The target is a peptidase inhibitor family I36 protein from Microbacteriaceae, or possibly one domain of it.

Target sequence: MTITRRITALTAIAVGALSLFPISTAQAAEPTPSCWYNVDNDTMGCFDASLDPHEQIERATGTQLVAVPTGAQSRSAATAAASAATYLLATGWDATGRTGASVSYFTTNPAICTGLIHSFPNLGTWSNRFESFEAYNGCEGYLFDGVNYGGTEFGPLTVSNNLGTFSNRAESMSIEG

Starting minibinder sequence: MKNLTIRIRPSIFHPPDGSEPRPEAVVEVSDDRGRVRLFVTGPSRADIALALRRALEKLEALQ

A model of the two together, with the target as the first chain:
Amino acid sequence: MTITRRITALTAIAVGALSLFPISTAQAAEPTPSCWYNVDNDTMGCFDASLDPHEQIERATGTQLVAVPTGAQSRSAATAAASAATYLLATGWDATGRTGASVSYFTTNPAICTGLIHSFPNLGTWSNRFESFEAYNGCEGYLFDGVNYGGTEFGPLTVSNNLGTFSNRAESMSIEG
Amino acid sequence: MKNLTIRIRPSIFHPPDGSEPRPEAVVEVSDDRGRVRLFVTGPSRADIALALRRALEKLEALQ
Repeated sequence: MTITRRITALTAIAVGALSLFPISTAQAAEPTPSCWYNVDNDTMGCFDASLDPHEQIERATGTQLVAVPTGAQSRSAATAAASAATYLLATGWDATGRTGASVSYFTTNPAICTGLIHSFPNLGTWSNRFESFEAYNGCEGYLFDGVNYGGTEFGPLTVSNNLGTFSNRAESMSIEG
Repeated sequence: MKNLTIRIRPSIFHPPDGSEPRPEAVVEVSDDRGRVRLFVTGPSRADIALALRRALEKLEALQ
């Protein structure tokens, strides 16, 4: 003799929840995340684009982030950080005005870009997305319209609120001092 | 005739597959009209230097 575990509680809730407005409000595509990129070991961490990238880097590293815009640096005053720190190289944004989703490249090497180039032959998921750009701590950026530093070269860049005709074209990059 | 300026700059190559950063040199050749850059990666800066030396020897032998 058998029976009958009637699954009784299942169906009623699904109907009530389904008839609400999830369709009218949930159609927004998942917002594109922002990311940090650690050039010491080529790791990337991503987070909600509404979050402050500088704060996220400090959480990930446990150290203070030094992020002096290259365009704002004094010629006579390089403020030396006395302790271990994290240094921003550059940030690229997926919108103009240095807004929206971004990727921020950082190092713990205190040389930063002094006498040193960081080359990225393929921007990966950030290819064809940069519309604004900023470099930090004496770095400058060069963007390339092809992988492996191919195509048109655009730079040097210390800050750009609008990459103009180069917007959404960068596929490789170098960050240099 | 224009003078060629050659600079060799140390670089770190960041592989797209997320493997560890590798040594690199950037050879810049420039004159009044512009510049060309060659990005050379290898196991060490010493190995890159050896490869560039051998490339120069091959170029000289083309005469």

All structures and outcomes here are computed, and no experiment has tested whether any design binds.

The first candidate makes the binder substitutions S11A and E20G. S11, in the first strand, packs against target I117 and hydrogen-bonds to its backbone, while the loop residue E20 only grazes target D42. The pair comes out ahead in the prediction and is carried forward. A11 keeps the packing without the hydrogen bond, and G20 brushes target N41 and D42. Removing a negative charge near D42 may help, although this comparison cannot separate the substitutions.

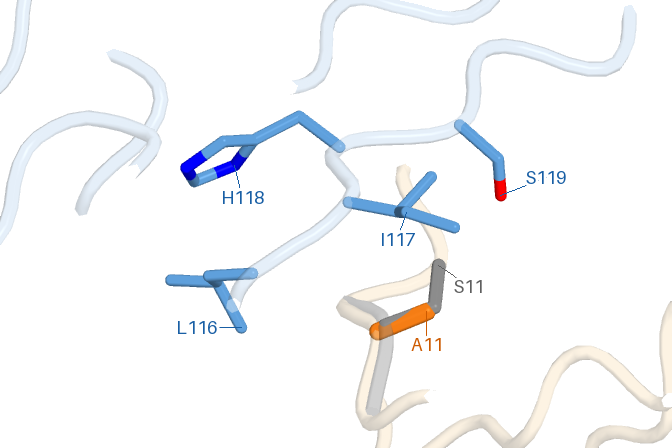
S11A beside target L116, I117, H118 and S119, with the old side chain gray, the new one orange and target residues blue. The close-ups each come from a single predicted structure, whose polar contacts are dashed; some don't hold up in repeat predictions, and the text doesn't count them.

Next come R9M and F39I. Binder R9 lies against target I117, forms a salt bridge with E176 and hydrogen-bonds to the G177 backbone; binder F39, in the third strand, rests on target S119 and Y149. Together they are predicted to destabilize the complex greatly. M9 retains only I117, I39 retains only Y149, and binder R37 loses its salt bridge to target E153. Either the lost charge or the lost aromatic surface could be responsible.

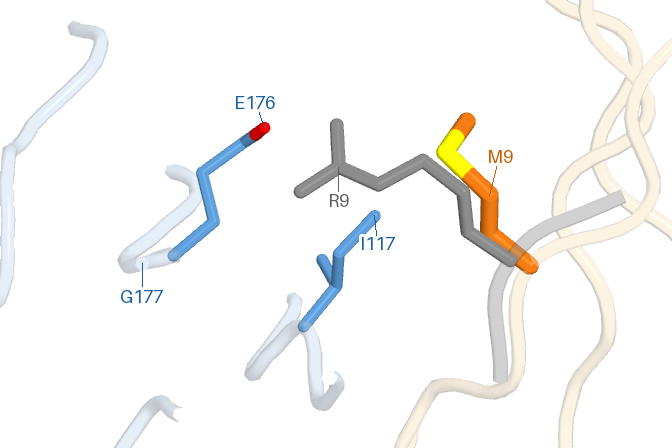
R9M with target I117, E176 and G177.

Another candidate combines H14L with R37Y. Binder H14 nestles among target V39, D42, H118, S119 and F120, hydrogen-bonding to D42 and H118 and pairing its backbone with S119. Binder R37 bridges to target E153 and E176. The prediction puts this candidate far behind. The binder sits differently, and neither new residue holds a steady contact, plausibly because leucine cannot make the histidine's side-chain hydrogen bonds and tyrosine lacks the arginine's charge.

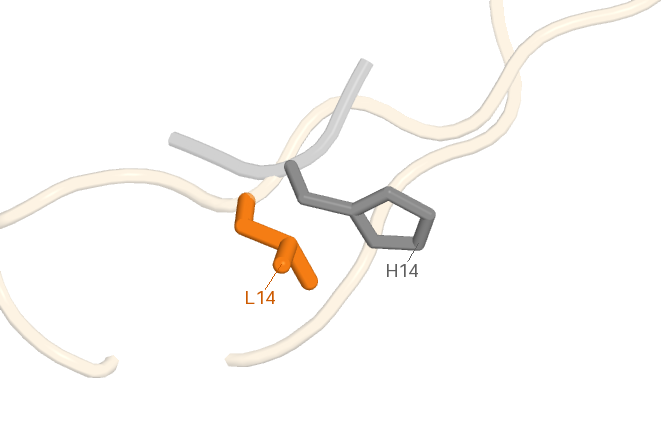
H14L, with the old binder laid onto the new pose and no target residue near enough to draw.

S44T alters a binder loop residue that has no steady contact with the target. The prediction is essentially unchanged, and S44 stays. Threonine makes no lasting contact either, so its extra methyl group probably has nothing to act on.

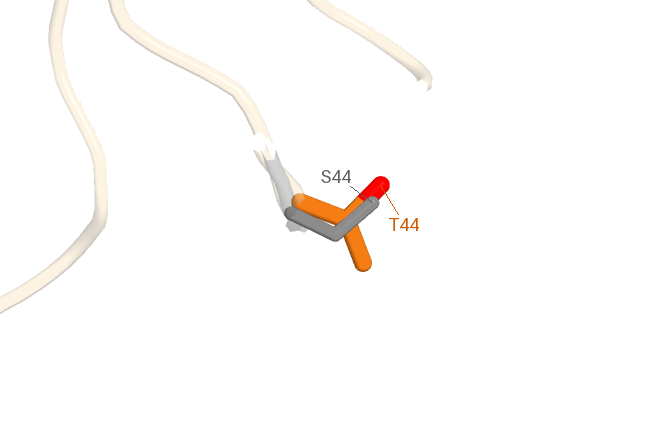
S44T, with no target residue near enough to draw.

F13Y adds a hydroxyl to the binder ring that lies against target P121. This candidate comes out level with the best design so far and is not kept. Tyrosine covers the same proline, suggesting that the ring supplies the contact and the hydroxyl adds little.

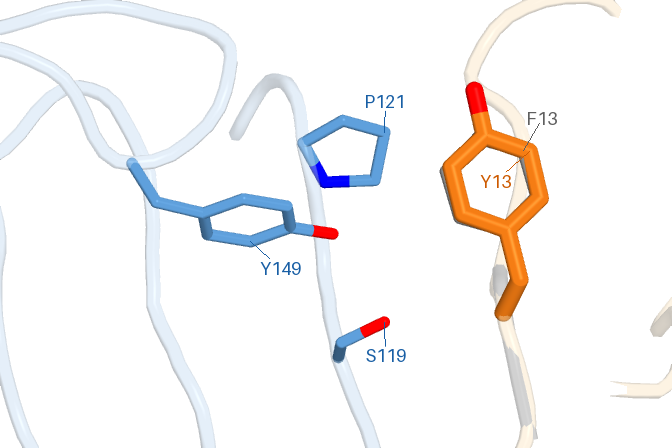
F13Y with target S119, P121 and Y149.

R9K keeps a positive charge where the binder's arginine reaches target I117, E176 and G177. Predicted stability hardly moves, and arginine remains. Lysine packs on I117 but makes neither polar contact, which implies that those links are dispensable.

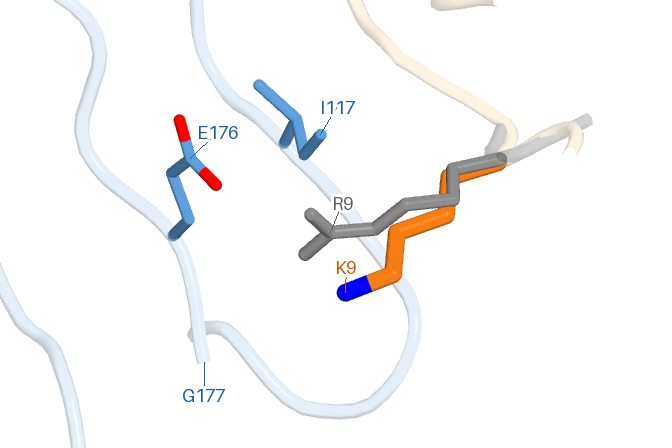
R9K with target I117, E176 and G177.

E24M and R35T are tried together. Binder E24, in the second strand, hydrogen-bonds to target S119, and binder R35, in the third, leans on target Y142 and pairs with E153. The candidate falls behind in the prediction. M24 scarcely reaches S119 and T35 has no steady partner, although binder F39 gains contact with target F144. The loss of polar interactions at either position could account for the decline.

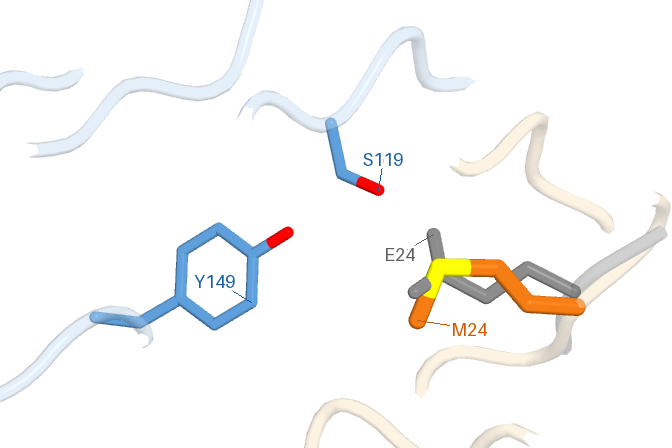
E24M with target S119 and Y149.

H14P changes only the binder histidine that joins target D42, H118 and S119 through side-chain and backbone hydrogen bonds. It is predicted to destabilize the complex severely. No reliable binding arrangement emerges, so new contacts cannot be assigned. Proline lacks both the imidazole ring and a backbone NH, and probably disrupts the side-chain bonds and strand pairing at once.

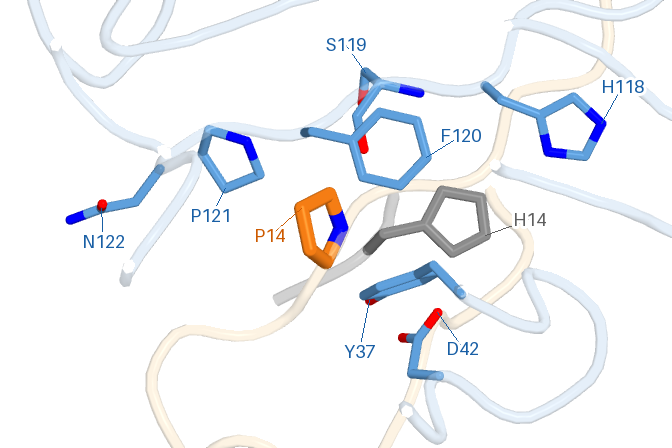
H14P laid onto the earlier design's pose, with target Y37, D42, H118, S119, F120, P121 and N122.

V26F enlarges a second-strand binder residue that sits against target I117. In the prediction it lands far behind. Phenylalanine still touches I117, and binder F39 now does too, but binder R35 loses target Y142 and E153. The ring may be too bulky for this spot, shifting the sheet against the target.

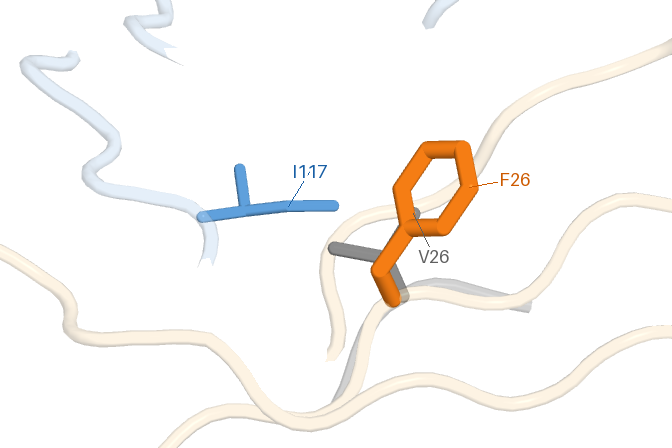
V26F and target I117, with the old binder laid onto the new pose.

P21H replaces the binder loop proline that rests on target N41 and D42. The predicted result is a much less stable complex. Histidine finds no steady contact, and binder R35 slips off target Y142. Proline's compact, rigid ring likely holds the loop in a shape that fits the target.

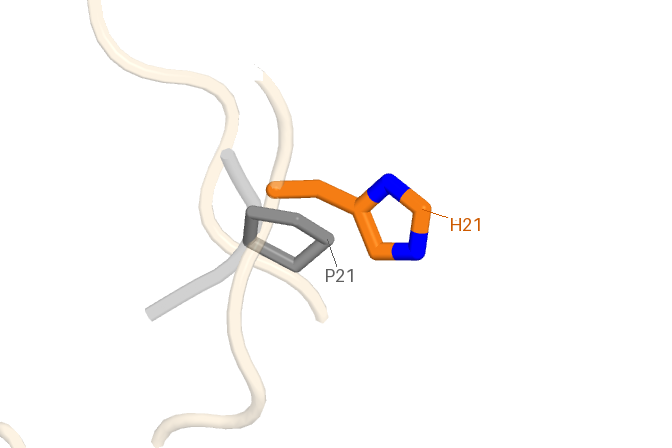
P21H, with the old binder laid onto the new pose and no target residue near enough to draw.

I12D and H14R both fall in the binder's first strand. I12 packs on target L116 and pairs its backbone with I117 and S119, while H14 occupies the site around target D42 and H118. This candidate comes out far behind in the prediction, and the binder cannot be placed with confidence. Aspartate puts a charge where a hydrophobic contact was, and arginine may be too long for the histidine's site; either could be enough.

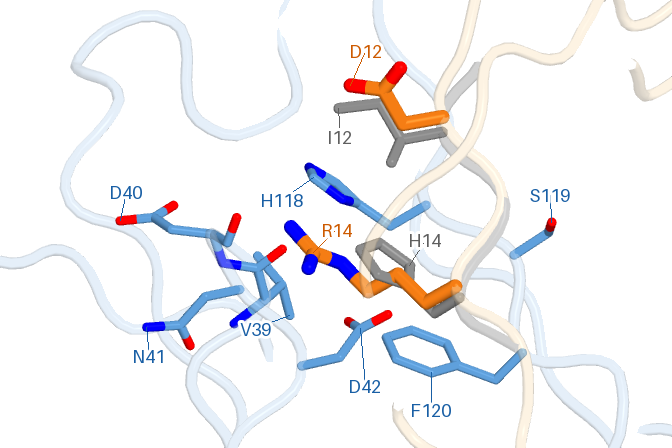
H14R and I12D laid onto the earlier design's pose, with target V39, D40, N41, D42, H118, S119 and F120.

R9Q removes the charge from the binder residue that contacts target I117, E176 and G177. The prediction registers no real difference, and the substitution is set aside. Glutamine keeps only the I117 packing, and binder R35 leaves target Y142. As with lysine, a side chain able to lie along I117 appears sufficient.

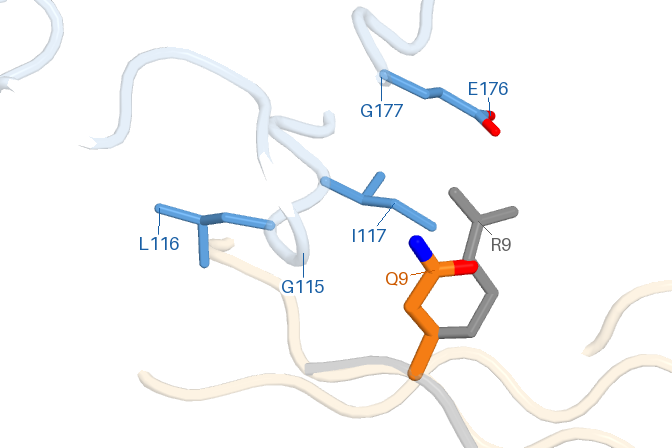
R9Q with target G115, L116, I117, E176 and G177.

R35L and R37K change the binder's third-strand arginines, of which R35 contacts target Y142 and E153, and R37 contacts E153 and E176. The candidate draws level in the prediction and is not adopted. L35 has no steady contact, but K37 preserves the salt bridges. A positive charge at position 37 thus seems adequate for this acidic patch. The tolerance at position 35 also points tentatively to E24M as the cause of the earlier decline with R35T.

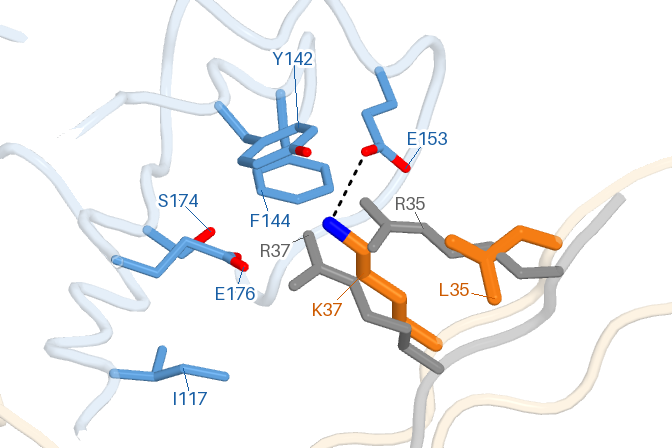
R37K and R35L with target I117, Y142, F144, E153, S174 and E176.

G20E restores the original glutamate where the binder's glycine brushes target N41 and D42. The reversal is predicted to destabilize the complex sharply. E20 again only grazes D42, and binder R37 loses its bridge to target E153. Since A11 is still present, the first candidate's gain probably comes from glycine, which may avoid repulsion from D42 or let the loop bend more easily.

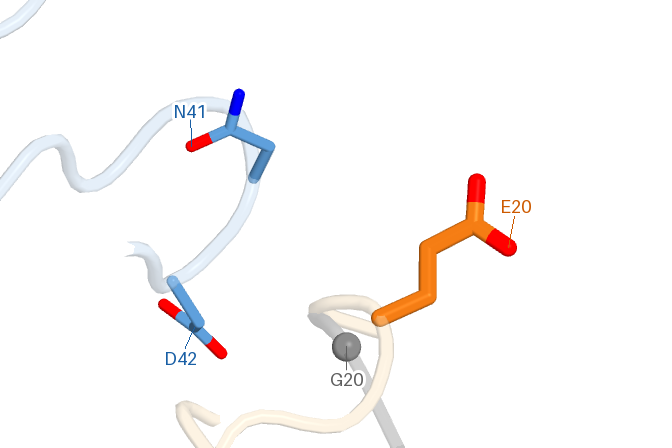
G20E with target N41 and D42.

R9M is now tested alone, again replacing the binder arginine that touches target I117, E176 and G177. It neither gains nor loses appreciably in the prediction, so R9 stays. Methionine keeps the I117 packing and binder P21 picks up target D40, while the binder's R35 loses target Y142 and its R37 loses E153. Those contacts appear expendable, and F39I becomes the likely cause of the large drop when the two substitutions were paired.

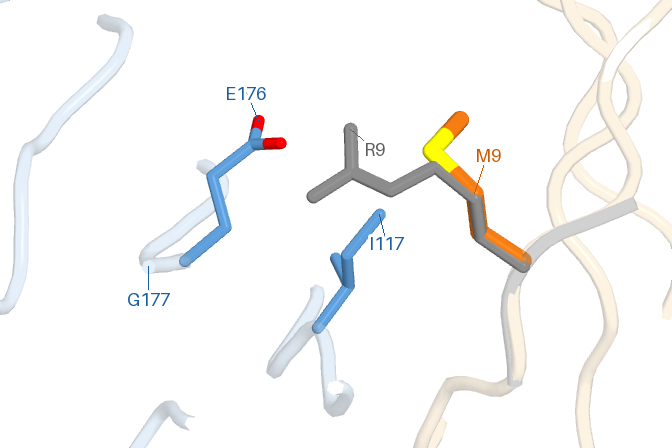
R9M with target I117, E176 and G177.

G42N replaces a binder loop glycine that has no steady target contact. It is predicted to stabilize the complex and joins A11 and G20 in the best design so far. Asparagine makes no lasting contact either, and binder E28 no longer sits close to the like-charged target E176. That same separation occurs in level and losing candidates, so the contacts do not explain the gain.

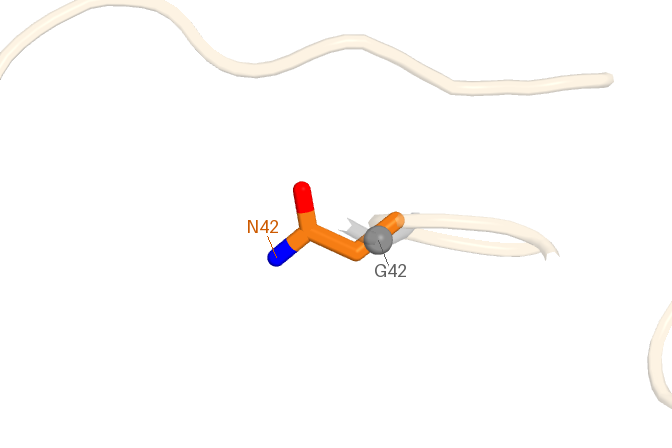
G42N, with no target residue near enough to draw.

A11Q and V26F enlarge binder residues that both pack on target I117. The prediction places this candidate far behind. Both still touch I117, Q11 hydrogen-bonds to target S119, and new contacts form with target D40, H118 and S174. However, binder P10 loses its backbone bond to target I117, binder I12 leaves L116, and binder E24 releases S119. Crowding probably disturbs the strand pairing, consistent with V26F alone, and the effect of A11Q remains unresolved.

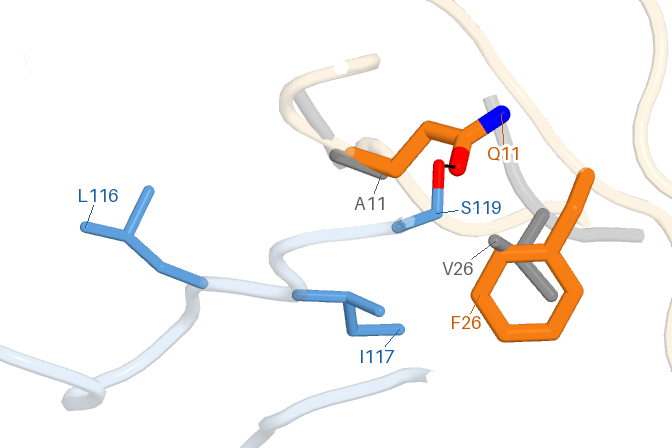
A11Q and V26F with target L116, I117 and S119.

F13Y returns alongside Q63N. Binder F13 lies on target P121, whereas Q63, at the binder's C-terminus, has no steady contact. Predicted stability stays about the same, and neither is kept. Y13 still covers P121 and N63 finds no partner, so both changes probably leave the interface much as it was.

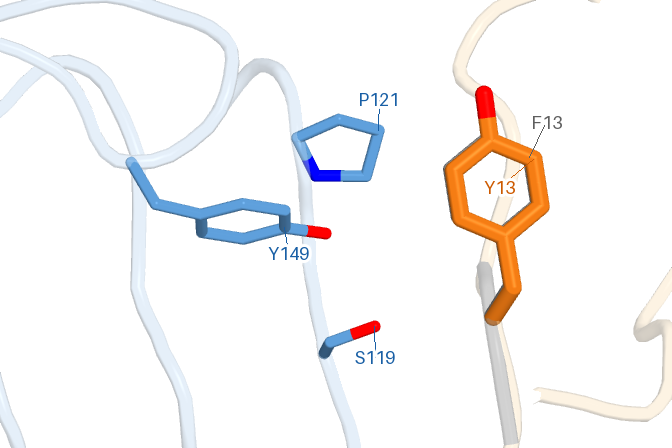
F13Y with target S119, P121 and Y149.

The best design overall carries S11A, E20G and G42N. It comes out ahead of the starting design in the prediction, and its interface is modelled with confidence.

Final minibinder sequence: MKNLTIRIRPAIFHPPDGSGPRPEAVVEVSDDRGRVRLFVTNPSRADIALALRRALEKLEALQ

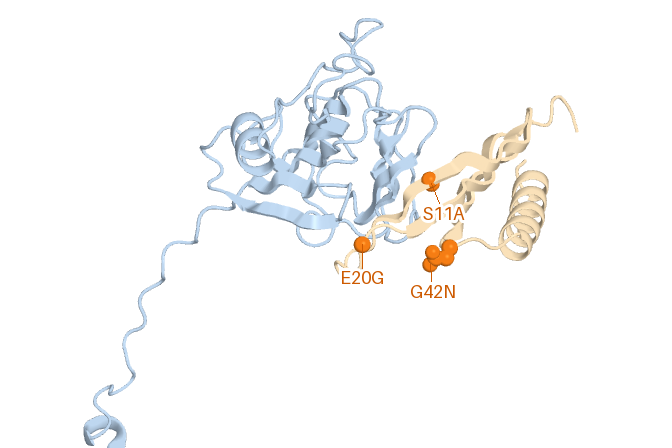
The final complex, with the target pale blue, the binder pale orange and the side chains that differ from the start as orange spheres.

Against this target, the predictions favor a binder strand whose backbone, at positions 10, 12 and 14, pairs with target I117 and S119. Along it, they favor histidine at 14 for the site around target D42 and H118, and retain a hydrophobic residue at 12 against L116 and an aromatic ring at 13 over P121. The adjoining binder loop does best with glycine at 20 and proline at 21, beside target N41 and D42. Across the sheet, they favor a compact valine at 26 against target I117 and, less certainly, an aromatic residue at 39 near Y149, a hydrogen-bonding residue at 24 for S119, and a positive charge at 37 facing E153 and E176. Asparagine is preferred to glycine at binder position 42 for reasons that remain unclear, while positions 9, 35, 44 and 63 appear tolerant. The changes to avoid are those that displace H14 or P21, put glutamate at 20 near target D42, or add bulk at 26 and crowd target I117.